Target, a DUF86 domain-containing protein from Pseudanabaena sp. ABRG5-3: MLTWKQMLQRQEQAQRFLVIGEVEVAFWYLWGILEAAMRRQAMQVTITIERFPANSLINHLYSQGELSIEHFDQVRVIQTIRDRLIHGYQLPNLEEPTKHLQVLINELIAMWKI

Starting nanobody, numbered sequentially along the chain: DVQLVESGGGLVNPGGSLRLSCAASGRTSSINVMGWFRQAPGKEREFVVAIFWSGRTKDAVSLEGRFTISRDNAKNTVYLQINSLRPEDTAVYYCASSSLSVTWGFIFEALFDYWGQGTLVTVSS

A model of the two together, with the target as the first chain:
């Protein structure tokens, strides 16, 4: 399981992908970081859902007060975009939600890092 | 399953106003969000304004409130009122719809399922 430090280091790589225009690669990299952060926080509040689908994880964190309503809405919007990519859609202007995902990850890690 | 048809584009003078229409047909009961995007020459398509099933609206902050969306439920039509037109508002305006239950988070182009062909608005310089 990734540490908070390793997640922050991997965010730097995702930013490098954005700078060179590899937007979809950056999105997938950042999505992986978001999921790792959520799983680490779930384990710290004694939720054993490491292998659960991301939607179950998101709902559990919200019900435990670990996500604000604003962050919950943002995570769900990003998950919707991820689901469309998995189903093979080519999504216009993916750079915009990818940059928002980076901000979201920074906010969550800042809240959850001990 | 949803078809969107824009109308009302044309040539206008700076400082003028214009009202665009977007008529929805097909599976309109599945629509939870309708919105407007625009694409200026040589630029990426950008969000303008949206209206949710609830009647709530969200607009792009950079447009300074000059763009207002309204809805006529009886006609399955949304309108875009554009006031204080500027030459930089010259663009093709697109209507879009989504069946997603989108909350008051961020509005991204990637969330919309159906798109119209667009209507051209030209503001003389």
């Amino acid at each position: 399981m990734l540490t908070w430090k390793q997640m922050l280091q991997r965010q730097e790589q995702a930013q490098r992908f954005l700078v060179i225009g590899e937007v979809e690669v950056a999105f997938w990299y950042l999505w992986g970081i978001l999921e790792a952060a959520m799983r680490r926080q779930a384990m710290q509040v004694t939720i054993t859902i490491e292998r659960f689908p991301a939607n179950s994880l998101i709902n559990h964190l919200y019900s435990q007060g670990e996500l604000s309503i604003e962050h919950f809405d943002q995570v769900r919007v990003i998950q919707t975009i991820r689901d469309r990519l998995i189903h093979g859609y080519q999504l216009p202007n993916l750079e915009e939600p990818t940059k928002h995902l980076q901000v979201l990850i920074n906010e969550l890690i800042a809240m959850w890092k001990i | 399953d949803v078809q969107l048809v824009e109308s009302g584009g044309g040539l206008v003078n700076p400082g003028g106003s214009l009202r665009l229409s977007c008529a929805a047909s097909g599976r309109t009961s599945s629509i939870n969000v309708m919105g407007w995007f625009r694409q200026a020459p040589g630029k990426e398509r950008e969000f303008v304004v949206a209206i949710f099933w609830s009647g709530r609206t969200k607009d792009a902050v950079s447009l300074e409130g000059r763009f207002t969306i309204s809805r006529d439920n009886a006609k399955n039509t949304v309108y875009l009122q554009i006031n204080s037109l500027r030459p930089e508002d010259t663009a093709v305006y697109y209507c879009a719809s989504s069946s997603l239950s989108v909350t008051w988070g961020f509005i991204f182009e990637a969330l919309f399922d159906y798109w119209g062909q667009g209507t051209l608005v030209t503001v003389s310089s």

All structures and binding outcomes here were computed, and none was measured in an experiment.

## Mutant 1

T103D/F106G changed the binder's CDR3, where T103 grazed target D73 and F106 packed against target Q74 and H100. The predicted hold on the target became looser than the starting design's. No reliable pose emerged. Removing the ring may have cost useful packing, though neither mutation was tested alone.

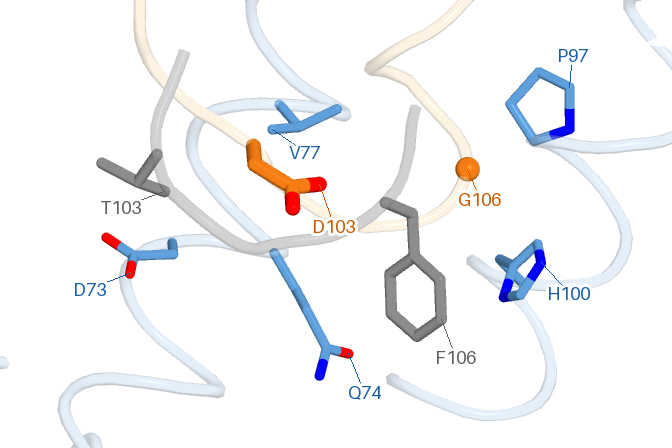
T103D/F106G overlaid on the earlier pose, with old side chains gray, new ones orange, and target D73, Q74, V77, P97 and H100 blue. Throughout, dashed lines are the polar contacts of just the one model drawn; the text follows the consensus of the predictions, so the two can differ.

## Mutant 2

W104G/F106T replaced two CDR3 aromatics: W104, which had no stable contact, and F106, which lay against target Q74 and H100. The model suggested more avid binding, and this became the reference. G104 brushed target D73 and V77, T106 retained H100, and binder F108 lost target I81. Shedding bulk may have let the loop settle better.

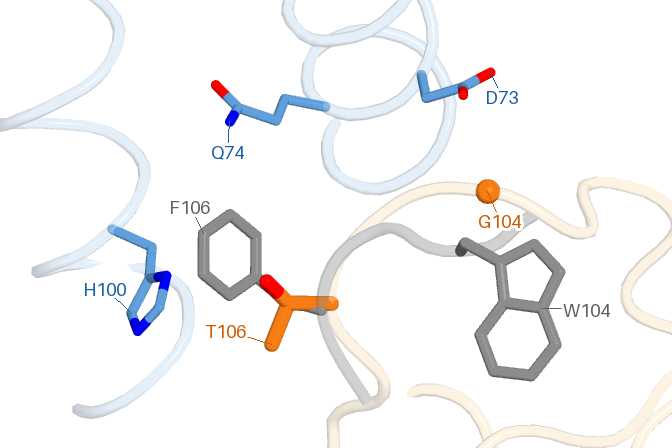
W104G/F106T with target D73, Q74 and H100.

## Mutant 3

S99R/F108G altered CDR3 at S99, which had no consistent contact, and F108, which packed on target V77, E96, P97 and H100. Predicted binding moved sharply downward from the reference. The binder could not be placed confidently. Losing the broad aromatic contact was a plausible cause, although the arginine may have contributed.

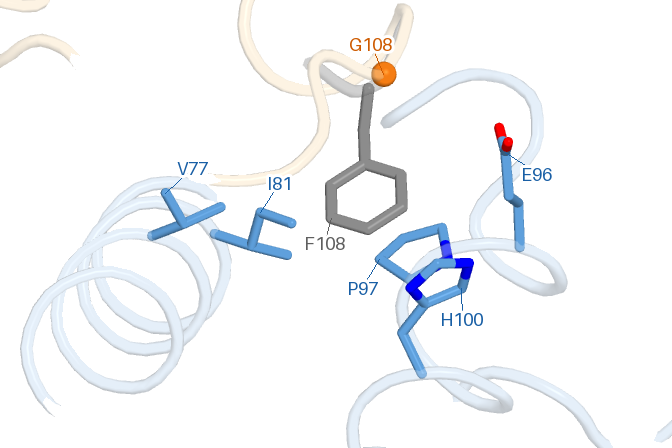
F108G overlaid on the earlier pose, with target V77, I81, E96, P97 and H100.

## Mutant 4

Before L100R/F112H, binder L100 rested on target T80 and F112 skimmed target R84. With both mutations, the model gave a much weaker binder. Its pose was uncertain. More polar side chains may have disturbed the loop's packing, or R100 may have been repelled by nearby target arginines.

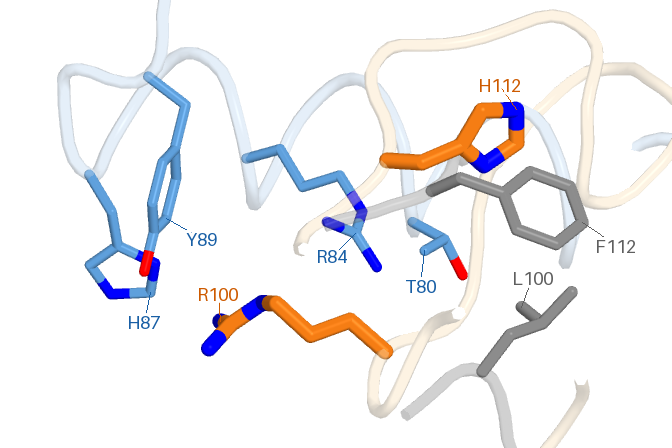
L100R/F112H overlaid on the earlier pose, with target T80, R84, H87 and Y89.

## Mutant 5

F108L put leucine in place of the ring lying across target V77, E96, P97 and H100. This variant was predicted to bind far more weakly than the reference. No dependable pose was found. Hydrophobicity alone seemed insufficient, with the ring's size and flat face probably needed too.

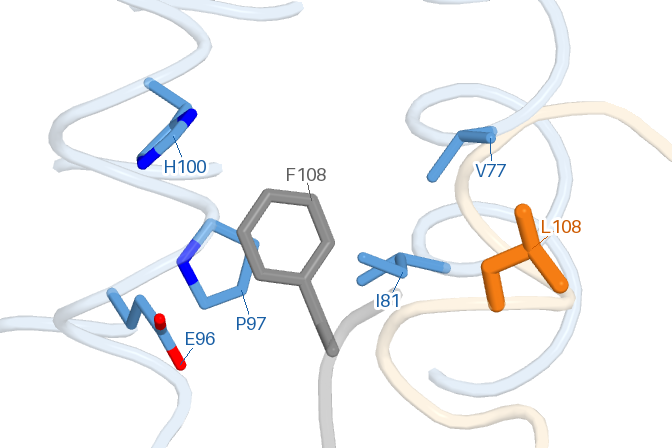
F108L overlaid on the earlier pose, with target V77, I81, E96, P97 and H100.

## Mutant 6

L111Q introduced an amide where the binder's leucine packed on target V77, T80 and I81. Computed affinity went down. Q111 kept only V77. Elsewhere, binder L100 reached V77, F108 regained I81, and S101 formed a backbone hydrogen bond with target R76. These gains apparently did not offset placing a polar group on a largely nonpolar patch.

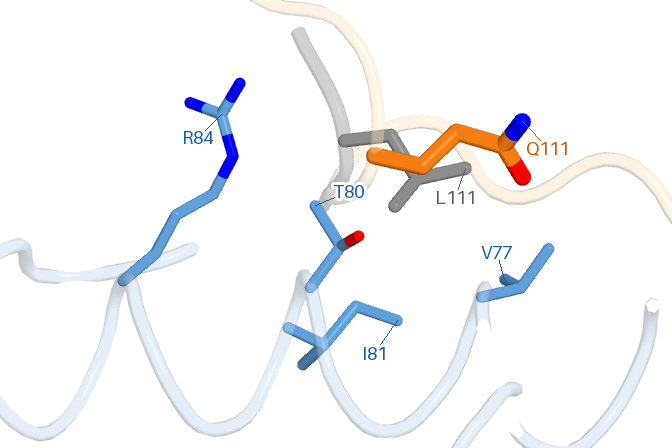
L111Q with target V77, T80, I81 and R84.

## Mutant 7

G104N/F112L changed two lightly engaged binder residues, G104 beside target D73 and V77, and F112 beside target R84. The modelled grip loosened. N104 still grazed D73, L112 grazed R84, and binder S101 gained a hydrogen bond to target R76. The contacts did not explain the decline.

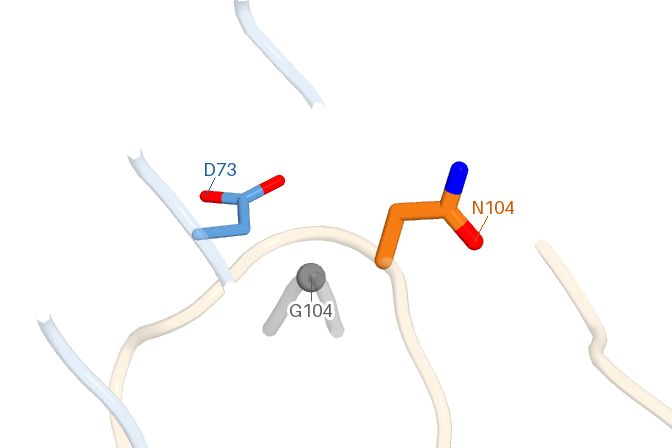
G104N with target D73.

## Mutant 8

G104A added a methyl group where the binder's glycine brushed target D73 and V77. The mutant was expected to bind less avidly. Yet A104 packed on D73 and made a backbone hydrogen bond with it. Glycine's backbone freedom may have mattered more than added contact, consistent with the asparagine mutant.

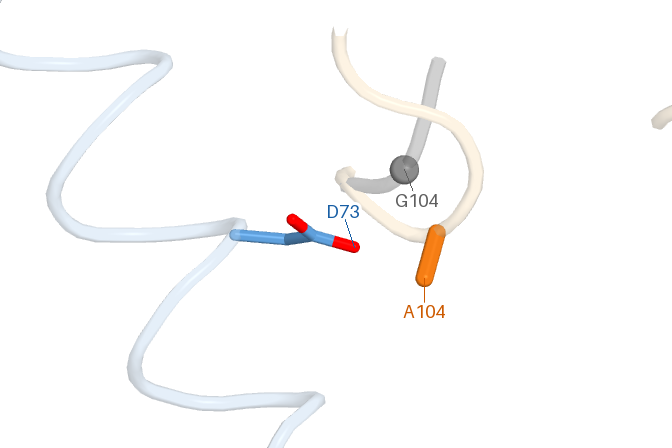
G104A with target D73.

## Mutant 9

F108E placed a carboxylate at the binder position covering target V77, E96, P97 and H100. Per the model, binding fell steeply. There was no trustworthy pose. Repulsion from E96 was possible, but loss of the ring better accounted for glycine, leucine and glutamate all faring so poorly.

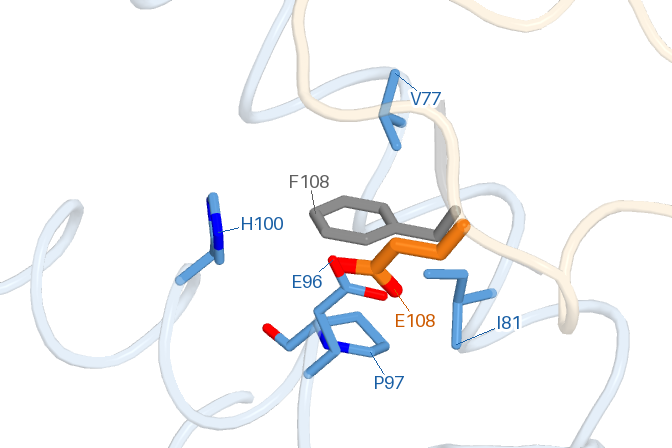
F108E overlaid on the earlier pose, with target V77, I81, E96, P97 and H100.

## Mutant 10

W53S/T103D changed a CDR2 and a CDR3 residue, neither in stable contact with the target. Together they produced a tighter predicted binder, which became the reference. Neither new residue made steady contact, but binder T106 gained backbone and side-chain hydrogen bonding with target Q74. The benefit was probably indirect and could not be assigned to either mutation. D103 had also been in mutant 1, pointing to F106G or the different background as the problem there.

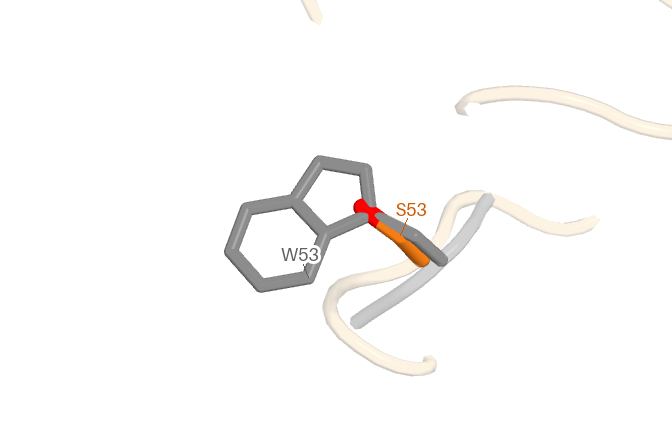
W53S, with no target residue close enough to draw.

## Mutant 11

G104W/T106F restored the original aromatics, where binder G104 skimmed target D73 and V77 and T106 hydrogen-bonded to target Q74. The variant was modelled as much weaker than the reference. Its placement was unreliable. Phenylalanine lacks threonine's hydroxyl, and tryptophan may have crowded or constrained the loop.

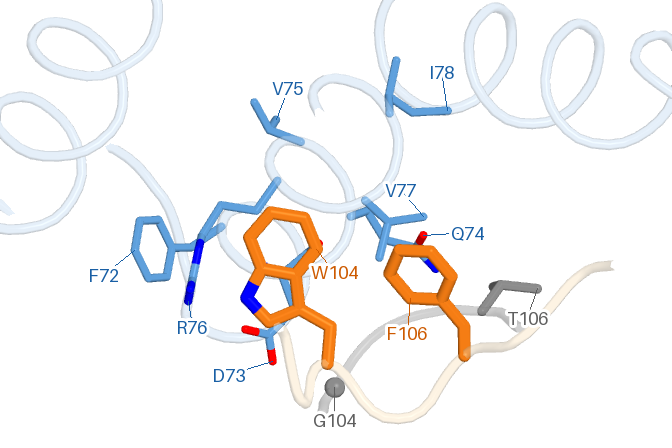
G104W/T106F overlaid on the earlier pose, with target F72 through I78.

## Mutant 12

V102Q/E109N replaced the CDR3 valine packed on target D73, R76 and V77 and the glutamate resting on target P92. Predicted affinity dropped substantially. Q102 hydrogen-bonded to the D73 backbone and kept R76, while N109 only brushed P92 and N93. Binder L100 lost T80, and T106 lost its bonds to Q74, suggesting that the loop had shifted.

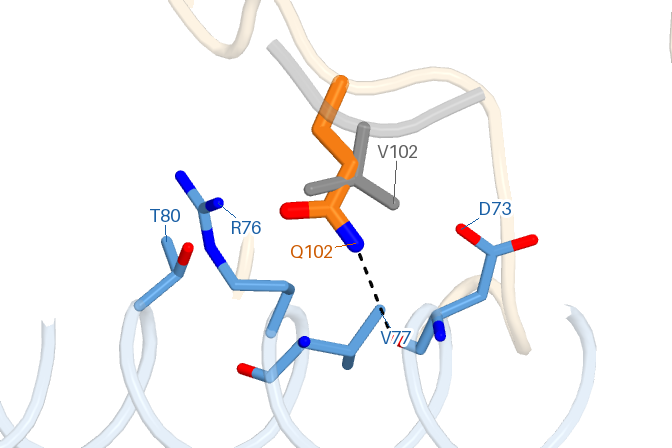
V102Q with target D73, R76, V77 and T80.

## Mutant 13

G105L/L111D altered binder G105, lightly touching target D73, Q74 and V77, and L111, packed on target V77, T80 and I81. The computed hold became far looser. No pose was convincing. Burying a charge at 111 or adding bulk at 105 could each have been responsible.

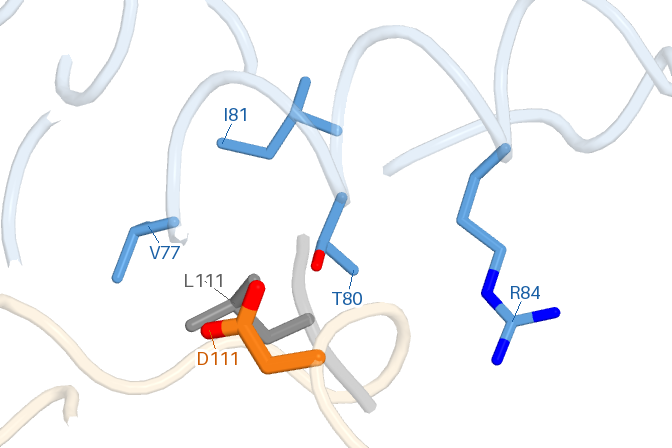
L111D with target V77, T80, I81 and R84.

## Mutant 14

F52Y added a hydroxyl to a CDR2 ring that had no steady target contact. The binder was predicted to bind more avidly, and the mutant became the reference. Y52 made no steady contact either, so the interface offered no explanation. An effect on the binder's own conformation was possible.

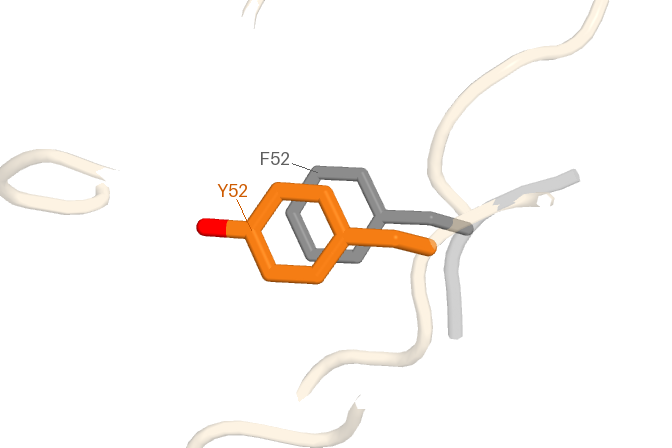
F52Y, with no target residue near enough to show.

## Mutant 15

G105M introduced a long side chain where the binder's glycine grazed target D73, Q74 and V77. Modelled binding moved far downward. M105 packed on R76 and V77, while binder V102 lost D73, R76 and V77. Binder E109 gained packing and a hydrogen bond with target N93, and A110 bonded backbone to backbone with target P92. Methionine seemed to have displaced V102, at a cost these additions could not cover.

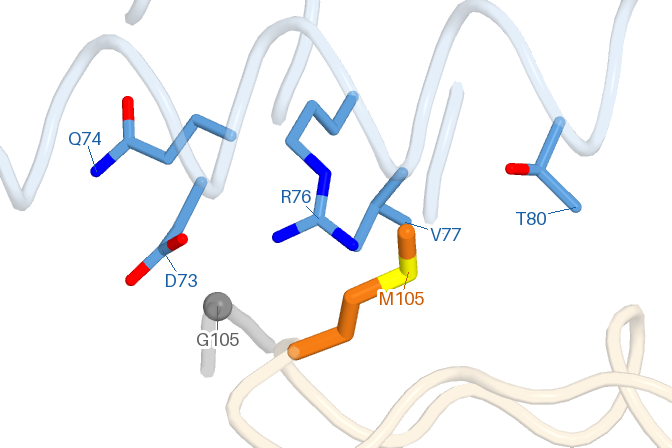
G105M with target D73, Q74, R76, V77 and T80.

## Mutant 16

V102M lengthened the binder side chain seated on target D73, R76 and V77. The result was a much weaker binder in the prediction. M102 had no stable contact, and binder T106 lost both its bonding to Q74 and its packing on H100. Like glutamine, methionine was probably too long for this spot.

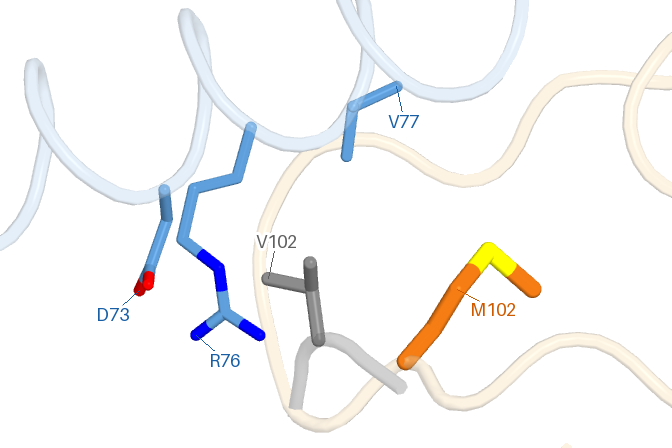
V102M with target D73, R76 and V77.

## Mutant 17

V102I added one carbon to the same valine, on target D73, R76 and V77, while preserving its branching. This variant was predicted to be weaker than the reference. I102 retained those contacts, but binder T106 lost H100. The penalty was milder than with methionine, suggesting that branching helped but even a little extra volume disturbed the loop.

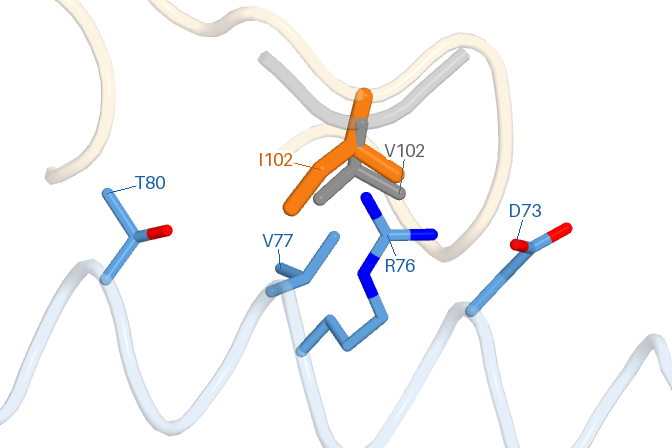
V102I with target D73, R76, V77 and T80.

## Mutant 18

S101W/D103N changed CDR3 residues that lightly touched target R76 and D73, respectively. Expected affinity fell markedly. W101 found no steady contact, and N103 still grazed D73. Binder L100 gained target V77 as V102 lost it, and T106's bonds to Q74 disappeared. Either the added bulk or the lost charge may have rearranged the loop.

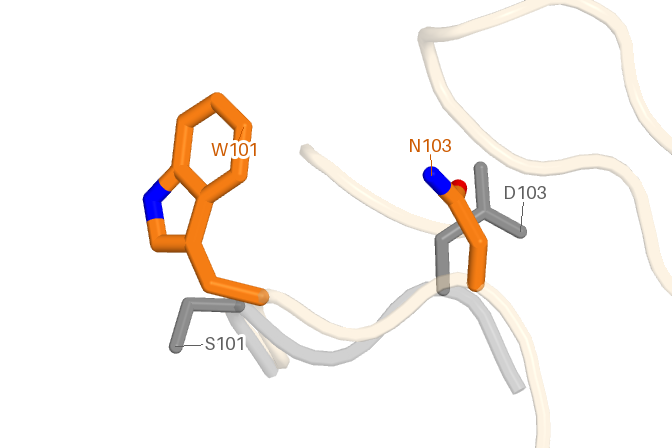
S101W/D103N, with no target residue within drawing range.

## Mutant 19

L111Q was tested on the current reference, where the leucine still covered target V77, T80 and I81. The predicted hold was much looser. Q111 kept V77 and I81 but lost T80. Binder E109 gained N93 and A110 gained I81, while T106 lost its bonding to Q74. The penalty exceeded that in mutant 6, perhaps because this background had those hydrogen bonds to lose.

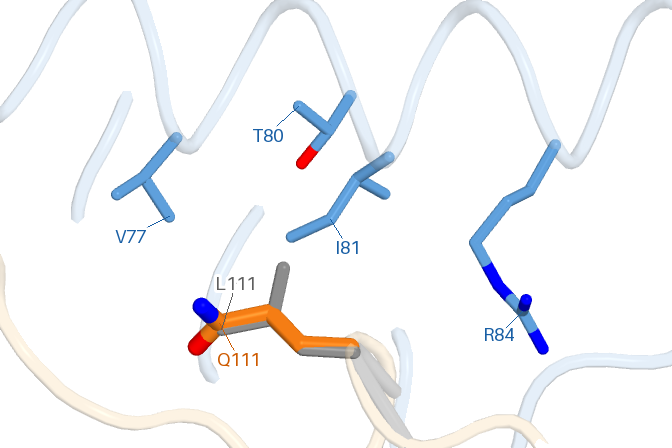
L111Q in this background, with target V77, T80, I81 and R84.

## Final design and target preferences

The best design was mutant 14, carrying F52Y/W53S/T103D/W104G/F106T. It had a confidently modelled interface and far stronger predicted binding than the start.

Final sequence: DVQLVESGGGLVNPGGSLRLSCAASGRTSSINVMGWFRQAPGKEREFVVAIYSSGRTKDAVSLEGRFTISRDNAKNTVYLQINSLRPEDTAVYYCASSSLSVDGGTIFEALFDYWGQGTLVTVSS

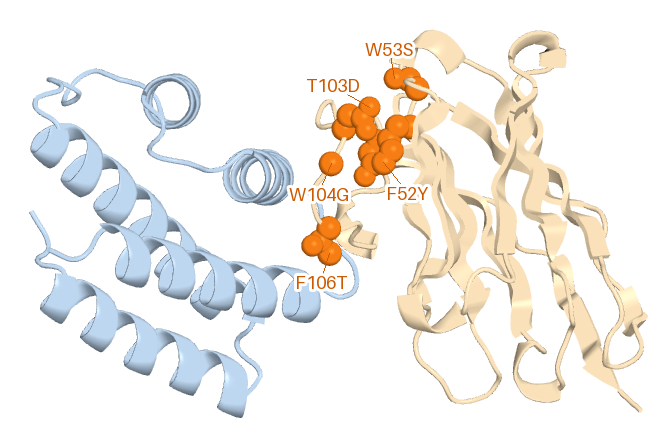
The whole final complex, with the target pale blue, the binder pale orange, and side chains differing from the start as orange spheres.

The predictions favored a CDR3 fitted closely around target V77. They called for phenylalanine at binder 108, spanning target V77, I81, E96, P97 and H100, leucine at 111 on V77, T80 and I81, and compact valine at 102 on D73, R76 and V77. Threonine at 106 suited target Q74 and H100, and losing its contacts repeatedly accompanied weaker predicted binding.

Binder L100 on target T80 and E109 on P92 extended the interface, though neither was changed alone. Binder A110 packed on target L91 and made a backbone hydrogen bond with R84, which also formed a salt bridge with binder D113; these two binder positions went untested.

The predictions favored glycine at 104 and 105, and disfavored removing the ring at 108, polar residues at 111 and larger ones at 102. Extra contacts did not compensate for disturbing this fit, while the favored Y52, S53 and D103 made little or no contact with the target.